Researcher: The most distinctive feature of this site is a tyrosine on one of the target's helices, a residue that can both pack and hydrogen-bond. The target is a MobA/VirD2-like nuclease domain-containing protein from bacteria. What does the starting design, a 73-residue minibinder, set against it?
Target: MAITKIHPIKSTLNLAISYIVNGEKTDEQILVSTHKCHQETAHTQFLRTQNDAGTNGTVLARHLIKSFLPGETSPEMAHQIGLELCKKILKDKYEYVLSTHIDKGHIHNHIIFNNVNMVTGKCYQSNKKSYHQIRYQSDNLCKENNLSVIDEFYESYKRKYKTNGKSWYENEQSKKGTS
Starting binder: MFSPLIEEIRDFLEFEFGINSKEQVRMTRKVLSLAKKGNFEEAREELDKFYEKFRMPGAYIFLRLAIEWFKNQ

Backbone model:
Amino acid sequence: MAITKIHPIKSTLNLAISYIVNGEKTDEQILVSTHKCHQETAHTQFLRTQNDAGTNGTVLARHLIKSFLPGETSPEMAHQIGLELCKKILKDKYEYVLSTHIDKGHIHNHIIFNNVNMVTGKCYQSNKKSYHQIRYQSDNLCKENNLSVIDEFYESYKRKYKTNGKSWYENEQSKKGTS
Amino acid sequence: MFSPLIEEIRDFLEFEFGINSKEQVRMTRKVLSLAKKGNFEEAREELDKFYEKFRMPGAYIFLRLAIEWFKNQ
């Protein structure tokens, strides 16, 4: 069962990045990817982007964690899912660091992304809607790759974005073909 | 009683590692307080005691990185 969590980083950004890229004492190699930044300088690059955008809020970045069930996937597949999740929720508009590592058989994606959108200069809006979208995209990616999800949230969210058990196409065909 | 910085780190310890028992909280706060005061050897000794008792590798790695982070402040 895959679980997602997100929290703000206000003052410990360099510590958090150091933690997620640390490959200490696993039998398998940690996987790291970055977007619009370099692993070694991501902290400074995030701050520079914030300064250039003129933002001065208290949140520097967001830490998103996606945990996978033991034995369901490989580190390589989990890393690809993490990359796709970043594409779906950040849409290439935020600097980020993604790592995938194993802790006692549990695979985790760690995503630290800048609080500032590079295109708009606006801060990421952390609210109920954005969190539900993260959960939905995460669960959908798991389903697409034959991994477990928490059924009640996914099914409830999925139904909310479909019209009452019929697709838009079926509804439009009904209008044209009314008996 | 604790700095906003120590509270942010403690919140992460609970969030990521489930550190929530009285003894776990006491020992990890001691590590952080010692490191913040510059008592790095004592902080590391307390961290080793914490690991011996609770065997939490993720928390151990994070707190070791936190001690180094305080050194570089």
């Amino acid at each position: 069962m895959a679980i997602t969590k997100i929290h703000p980083i206000k003052s410990t950004l360099n510590l958090a990045i150091s933690y997620i890229v640390n490959g200490e004492k696993t039998d398998e190699q940690i996987l790291v990817s970055t977007h619009k930044c370099h692993q070694e300088t991501a902290h400074t690059q995030f701050l520079r982007t914030q300064n250039d955008a003129g933002t001065n809020g208290t949140v520097l970045a967001r830490h998103l964690i996606k945990s996978f069930l033991p034995g369901e996937t490989s580190p390589e597949m989990a890393h690809q899912i993490g990359l796709e999740l970043c594409k779906k929720i950040l849409k290439d508009k935020y600097e980020y660091v993604l790592s995938t590592h194993i802790d006692k058989g549990h695979i985790h994606n760690h995503i630290i992304f800048n609080n500032v959108n590079m295109v708009t200069g606006k801060c990421y809006q952390s609210n109920k809607k954005s969190y539900h979208q993260i959960r939905y995209q995460s669960d959908n990616l798991c389903k697409e790759n034959n991994l477990s999800v928490i059924d009640e949230f996914y099914e409830s969210y999925k139904r909310k974005y479909k019209t009452n058990g019929k697709s838009w196409y079926e509804n439009e065909q009904s209008k044209k073909g009314t008996s | 009683m604790f700095s906003p910085l120590i509270e942010e780190i403690r919140d992460f310890l609970e969030f990521e590692f489930g550190i929530n028992s009285k003894e776990q909280v006491r020992m990890t706060r001691k590590v952080l307080s010692l490191a913040k005061k510059g008592n790095f050897e004592e902080a590391r000794e307390e961290l080793d005691k914490f690991y011996e008792k609770f065997r939490m590798p993720g928390a151990y790695i994070f707190l070791r990185l936190a001690i180094e982070w305080f050194k570089n402040q």

Modeller: That tyrosine is Y19. The binder packs four residues on it: F12 and F17 from helix 1, F62 and L65 from helix 4. Around it, binder E8 reaches the target's K10-S11-T12 loop, F15 covers target K5, I6, H7 and I65, W69 lies on target T12 and L15, and R64 forms a salt bridge with target E24. Structures and outcomes here are all a model's computed predictions, and no experiment has tested them.

Researcher: Take the mutant E8Y+F12A. On helix 1, binder E8 packs on target K10, S11 and T12 and hydrogen-bonds to their backbone, with further hydrogen bonds to S11 and T12. Binder F12, on the same helix, packs on target H7, Y19 and H63. What do the two replacements do together?

Modeller: Predicted binding is much weaker, so the starting design remains the running best. The model settles on no pose it trusts, which leaves no new contacts to read. Y8 lacks the acid and A12 is far smaller than phenylalanine, so either could be responsible; the pair can't be separated.

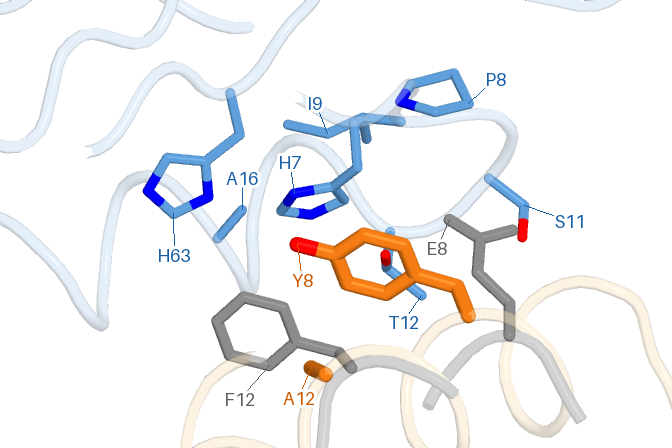
Close-up of E8Y+F12A laid onto the earlier design's pose, with old side chains gray, new ones orange, and target residues H7, P8, I9, S11, T12, A16 and H63 blue. Only one of the repeated predictions is pictured each time, with dashes for its possible hydrogen bonds; only those that persist from model to model count as bonds in the text.

Researcher: Next is F12Q+W69Y. Binder F12 has the contacts just described, and W69, on helix 4, packs on target T12 and L15. How does this mutant compare?

Modeller: It falls well short: predicted binding is much weaker, and the running best is unchanged. Again the predicted pose is too uncertain to interpret. Q12 puts a polar chain where a ring sat, and Y69 is a smaller aromatic than tryptophan, but which replacement matters more stays open.

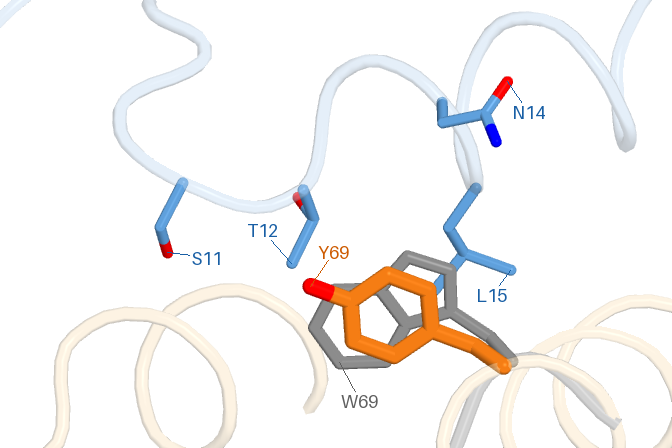
Close-up of W69Y from this mutant, laid onto the earlier design's pose, with target residues S11, T12, N14 and L15.

Researcher: E8R changes position 8 alone. The glutamate's bonds to the target's K10-S11-T12 loop are at stake. Does arginine serve there?

Modeller: Not by this prediction. Binding is much weaker, the pose is unreliable, and the starting design stands. The likely reason is charge: arginine is positive where the glutamate was negative, beside a loop that already carries the positive K10.

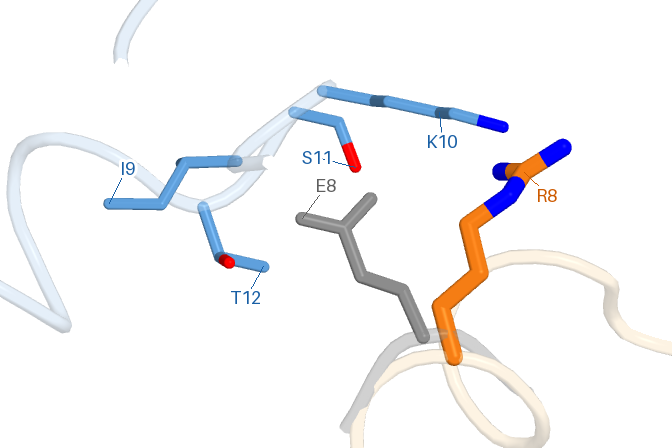
Close-up of E8R laid onto the earlier design's pose, with target residues I9, K10, S11 and T12.

Researcher: Now F17L, also on helix 1. Binder F17 packs on target Y19 and nothing else. Is leucine enough?

Modeller: Predicted binding is much weaker with this single replacement, and the running best stays put. No dependable pose comes out. Leucine is still greasy but has no ring, which suggests that an aromatic side chain matters next to Y19.

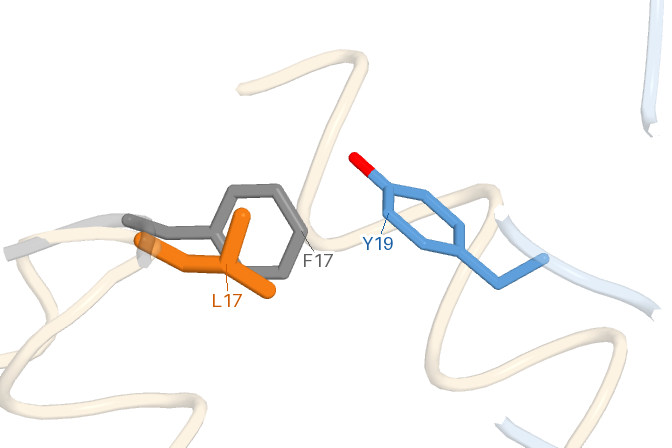
Close-up of F17L laid onto the earlier design's pose, with target residue Y19.

Researcher: On helix 4, binder I61 packs on target E24. What happens in I61A?

Modeller: Here predicted binding is weaker, though not drastically so, and the starting design is kept. A61 has no steady contact with the target. Nearby, binder R64 loses its salt bridge with target E24 and L65 no longer packs on target N22, while E16 gains packing on Y19. Alanine is probably too small to hold this edge in place.

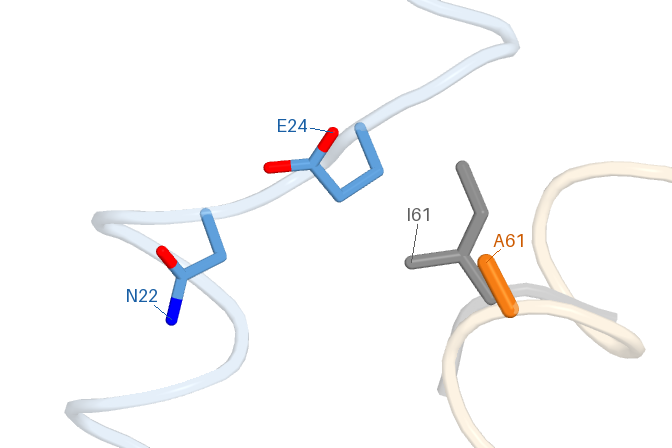
Close-up of I61A, with target residues N22 and E24.

Researcher: Back to position 8, with E8D. Aspartate keeps the negative charge of the glutamate that bonds to the target's K10-S11-T12 loop. Does that preserve the interaction?

Modeller: It does not appear to. Predicted binding is much weaker, no pose is trustworthy, and the running best holds. Aspartate is one carbon shorter, so its acid group may simply not reach the loop as glutamate's does.

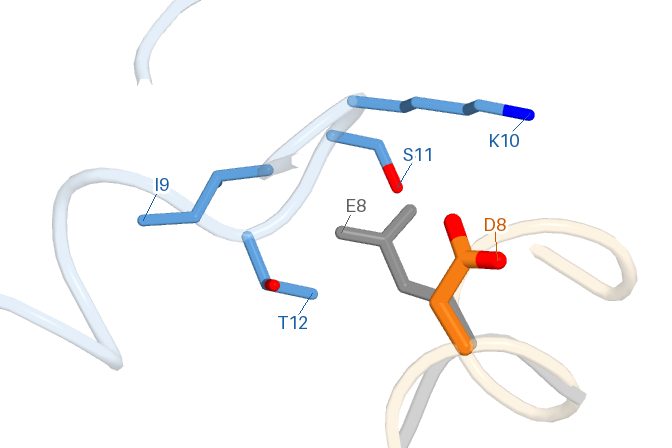
Close-up of E8D laid onto the earlier design's pose, with target residues I9, K10, S11 and T12.

Researcher: The mutant E16P+W69F touches both helices. Binder E16, on helix 1, makes a salt bridge with target K5; W69, on helix 4, packs on target T12 and L15. What is the result?

Modeller: Much weaker predicted binding, with no pose firm enough to describe, and the starting design carries on. Proline fits poorly in a helix and has no charge to offer K5, while F69 is smaller than tryptophan. The two arrive together, so neither takes the blame alone.

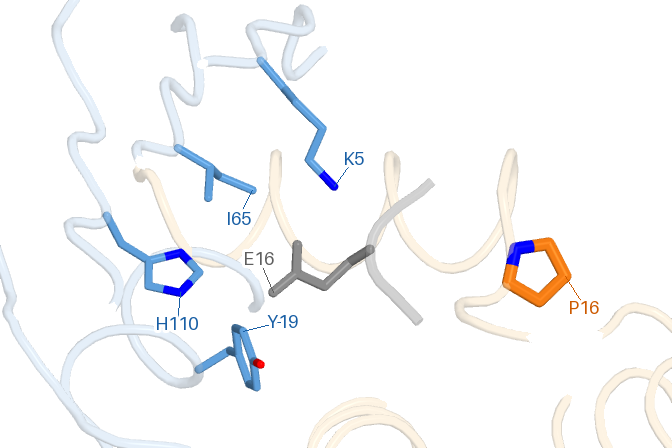
Close-up of E16P from this mutant, laid onto the earlier design's pose, with target residues K5, Y19, I65 and H110.

Researcher: E16W tests position 16 by itself. It gives up the salt bridge with target K5 for a large ring. What does the ring find?

Modeller: Plenty of contact, yet predicted binding is much weaker and the running best is unchanged. W16 hydrogen-bonds to target Y19 and packs on Y19, I65, H108 and H110. Meanwhile the backbone of binder F15 loses its hydrogen bond to target K5. The bulk of tryptophan may disturb its neighbours more than its contacts repay.

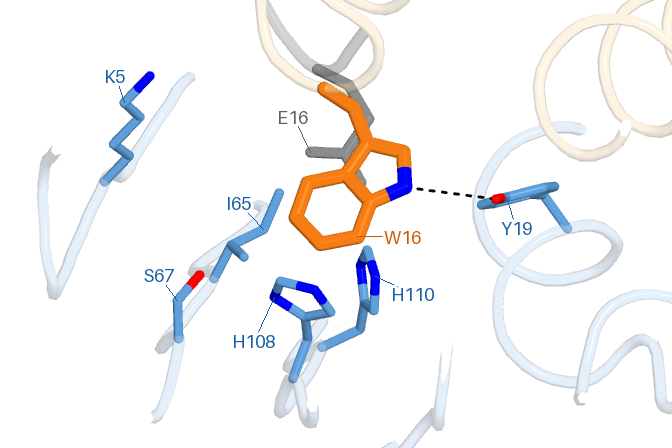
Close-up of E16W, with target residues K5, Y19, I65, S67, H108 and H110.

Researcher: Y60K concerns a helix 4 residue, binder Y60, that has no steady contact with the target. Does replacing it matter?

Modeller: It does: predicted binding is stronger, and Y60K joins the running best. K60 makes no steady contact either. The one listed difference is that binder E16 now packs on target Y19, and the contacts don't really explain the gain.

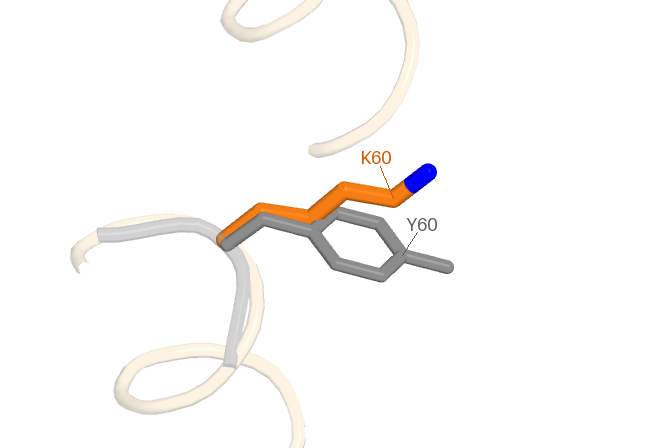
Close-up of Y60K, where no target residue is close enough to be drawn.

Researcher: With K60 in place, consider L65F. Binder L65, on helix 4, packs on target Y19 and N22. Does a ring improve on leucine?

Modeller: Predicted binding is much weaker, so L65 stays. F65 keeps both contacts and adds target S18, and binder W69 gains a hydrogen bond to target N14. Against that, binder E16 loses its hydrogen bond to Y19 and its packing there. Phenylalanine may be too large for this spot, though the contacts alone don't account for so big a drop.

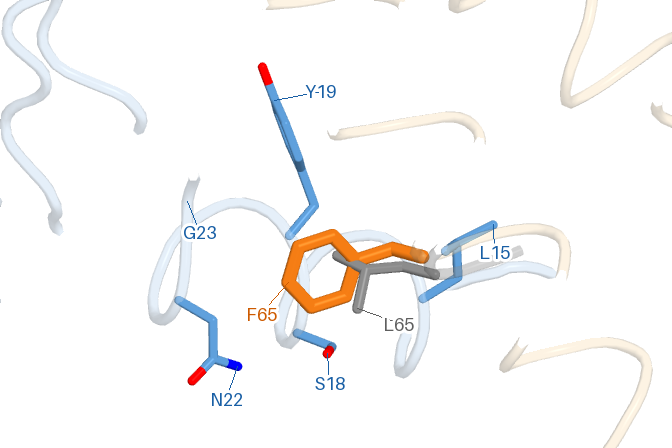
Close-up of L65F, with target residues L15, S18, Y19, N22 and G23.

Researcher: E8M returns to the glutamate that bonds to the target's K10-S11-T12 loop. Methionine is about as long, but uncharged. Is length sufficient?

Modeller: Apparently not. Predicted binding is much weaker, the pose can't be relied on, and the running best keeps E8. Methionine lacks the acid group that makes those hydrogen bonds, which is the likeliest reason.

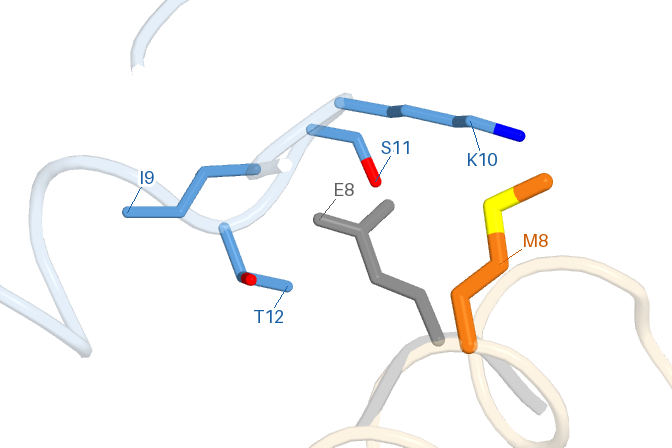
Close-up of E8M laid onto the earlier design's pose, with target residues I9, K10, S11 and T12.

Researcher: G58E+F62L sits entirely on helix 4. Binder G58 only grazes target Y19, whereas F62 packs on target L15 and Y19. What follows?

Modeller: Predicted binding is much weaker, and the running best remains the Y60K design. The model offers no convincing pose. L62 gives up a ring beside Y19 and E58 adds bulk and charge near it, so the cause can't be assigned to one replacement.

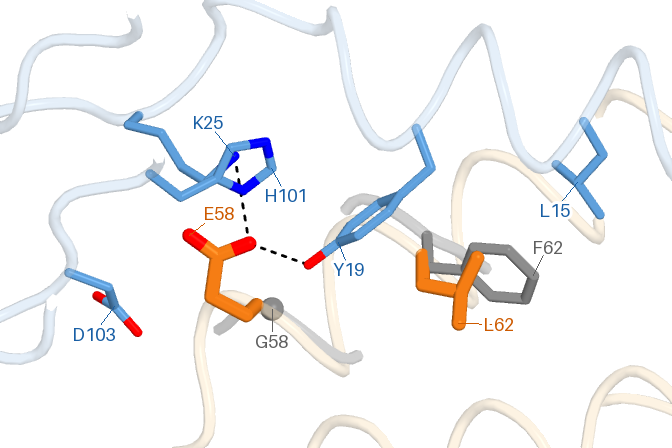
Close-up of G58E+F62L, with target residues L15, Y19, K25, H101 and D103.

Researcher: F12G+F62L pairs the same leucine with a change on helix 1. In the running best, binder F12 packs on target Y19 and H63, and F62 on target L15 and Y19. How does it fare?

Modeller: Poorly again, with much weaker predicted binding, no pose to trust and nothing carried forward. Both replacements remove a ring near Y19, and glycine leaves no side chain at all. Their shares of the loss remain unknown.

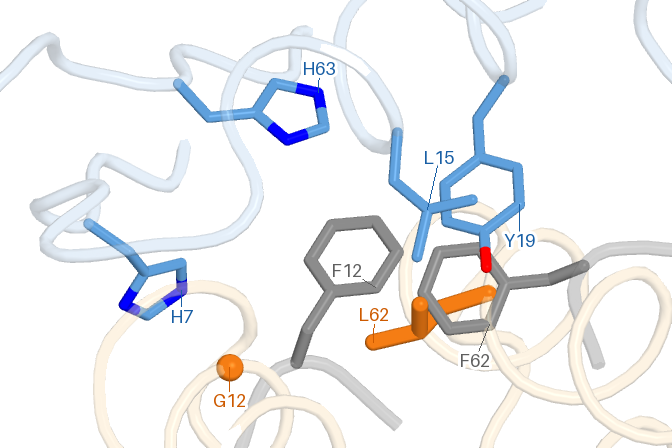
Close-up of F12G+F62L, with target residues H7, L15, Y19 and H63.

Researcher: E16T is next. In the running best, binder E16 hydrogen-bonds to target Y19 and packs on it. What does threonine do instead?

Modeller: Predicted binding is stronger, and E16T joins Y60K in the running best. T16 leaves Y19 and packs on target I65. Elsewhere, binder F12 gains packing on target A16, I61 gains Y19, and the backbone of R55 hydrogen-bonds to target K104. A plausible reason is that threonine, small and uncharged, can sit against I65 without tryptophan's bulk.

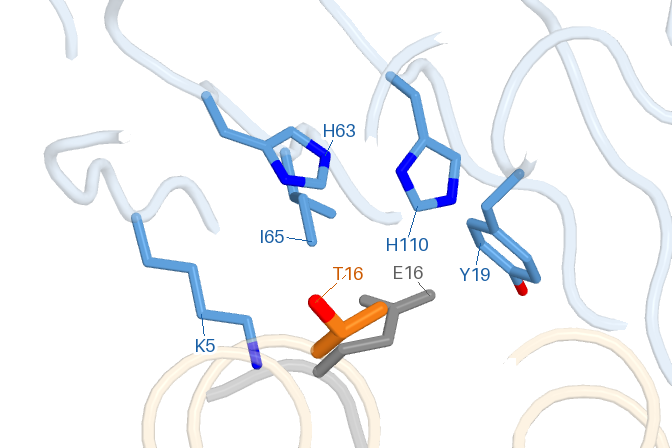
Close-up of E16T, with target residues K5, Y19, H63, I65 and H110.

Researcher: Now F15W+R64H. The side chain of binder F15 packs on target K5, I6, H7, H63 and I65, while its backbone hydrogen-bonds to K5. Binder R64 holds the salt bridge with target E24. Do these replacements help?

Modeller: No, predicted binding is much weaker and neither is kept. W15 retains the backbone bond and most of the packing, loses I6, and adds a hydrogen bond to target H7. H64 has no steady contact, so the salt bridge is gone, as is the R55 backbone bond to target K104. The lost salt bridge could explain part of this, but W15 may contribute too.

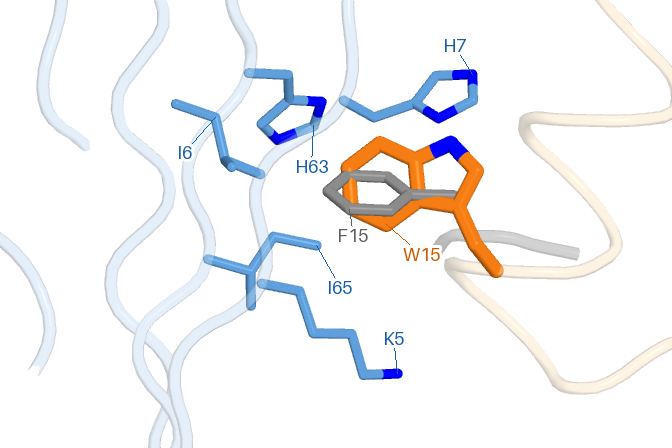
Close-up of F15W from this mutant, with target residues K5, I6, H7, H63 and I65.

Researcher: D11N+F12Y changes two neighbours on helix 1. Binder D11 just grazes target H7; F12 packs on target A16, Y19 and H63. What comes of it?

Modeller: Predicted binding is stronger, and both replacements enter the running best. Y12 still packs on A16 and H63, now hydrogen-bonds to H63, and leaves Y19. N11 grazes H7 as before. There are costs: binder E8 loses its packing on target T12 and one hydrogen bond to it, and I9 comes off target L15. Tyrosine's hydroxyl beside H63 is a likely source of the gain, though N11 can't be ruled out.

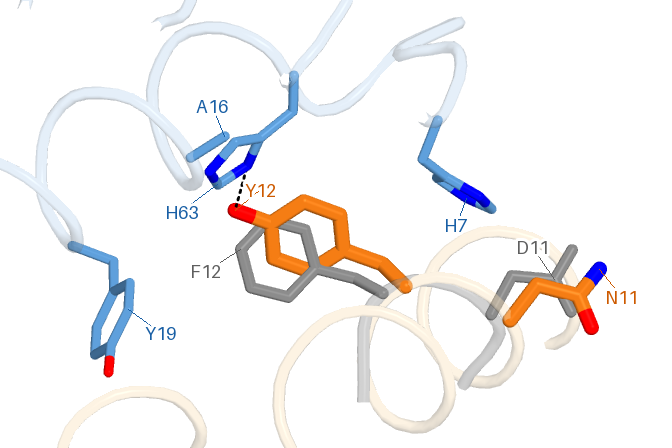
Close-up of D11N+F12Y, with target residues H7, A16, Y19 and H63.

Researcher: And F15N+P57W? Binder F15 covers target K5, I6, H7, H63 and I65, with its backbone bonded to K5. P57, on helix 4, has no steady contact.

Modeller: Predicted binding is much weaker, so the running best is unchanged. N15 packs only on H7 and the backbone bond to K5 is lost. W57 packs on target T26, Y12 gains H7 and I9, and T16 hydrogen-bonds to H7, while E8 loses its bond to the backbone of T12 and I61 leaves target K25. Swapping a greasy ring for a small polar chain probably hurts, but W57 came with it.

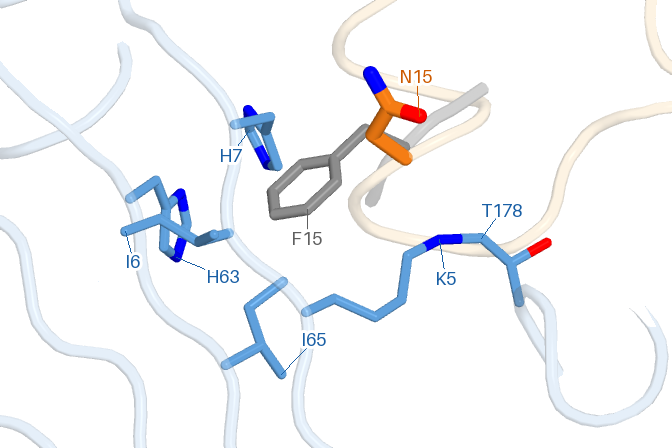
Close-up of F15N from this mutant, with target residues K5, I6, H7, H63, I65 and T178.

Researcher: Which design is best overall?

Modeller: The one carrying Y60K, E16T, D11N and F12Y. Its predicted binding is much stronger than the starting design's, and its modelled interface is confident.
Best design: MFSPLIEEIRNYLEFTFGINSKEQVRMTRKVLSLAKKGNFEEAREELDKFYEKFRMPGAKIFLRLAIEWFKNQ

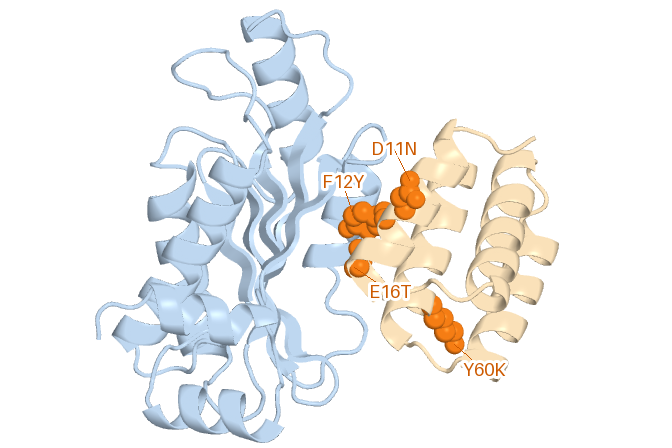
The whole final complex, target pale blue and binder pale orange, with the side chains that differ from the start as orange spheres.

Researcher: What, then, does this target want from a binder?

Modeller: The predictions favor a glutamate at binder position 8, facing the target's K10-S11-T12 loop. This is the firmest lesson: arginine, aspartate and methionine each fail alone, so both the acid and its reach seem to matter. Beside target Y19, they favor phenylalanine at 17 and leucine at 65, each supported by a single replacement, and a ring at 62, where leucine was tried only in company.

Researcher: And the rest of the surface?

Modeller: Position 12 seems to want an aromatic, with tyrosine favored next to target H63, though every test there was paired. Position 16 favors small threonine over glutamate, and bulky tryptophan is best avoided. Position 61 needs more than alanine near target E24. Keeping F15 over K5 to I65, R64 against E24 and W69 on T12 and L15 looks prudent, but those positions were changed only in pairs. Y60K is a reminder that a residue without steady target contact can still shift the prediction, and that extra contacts, as with E16W and L65F, don't guarantee stronger predicted binding.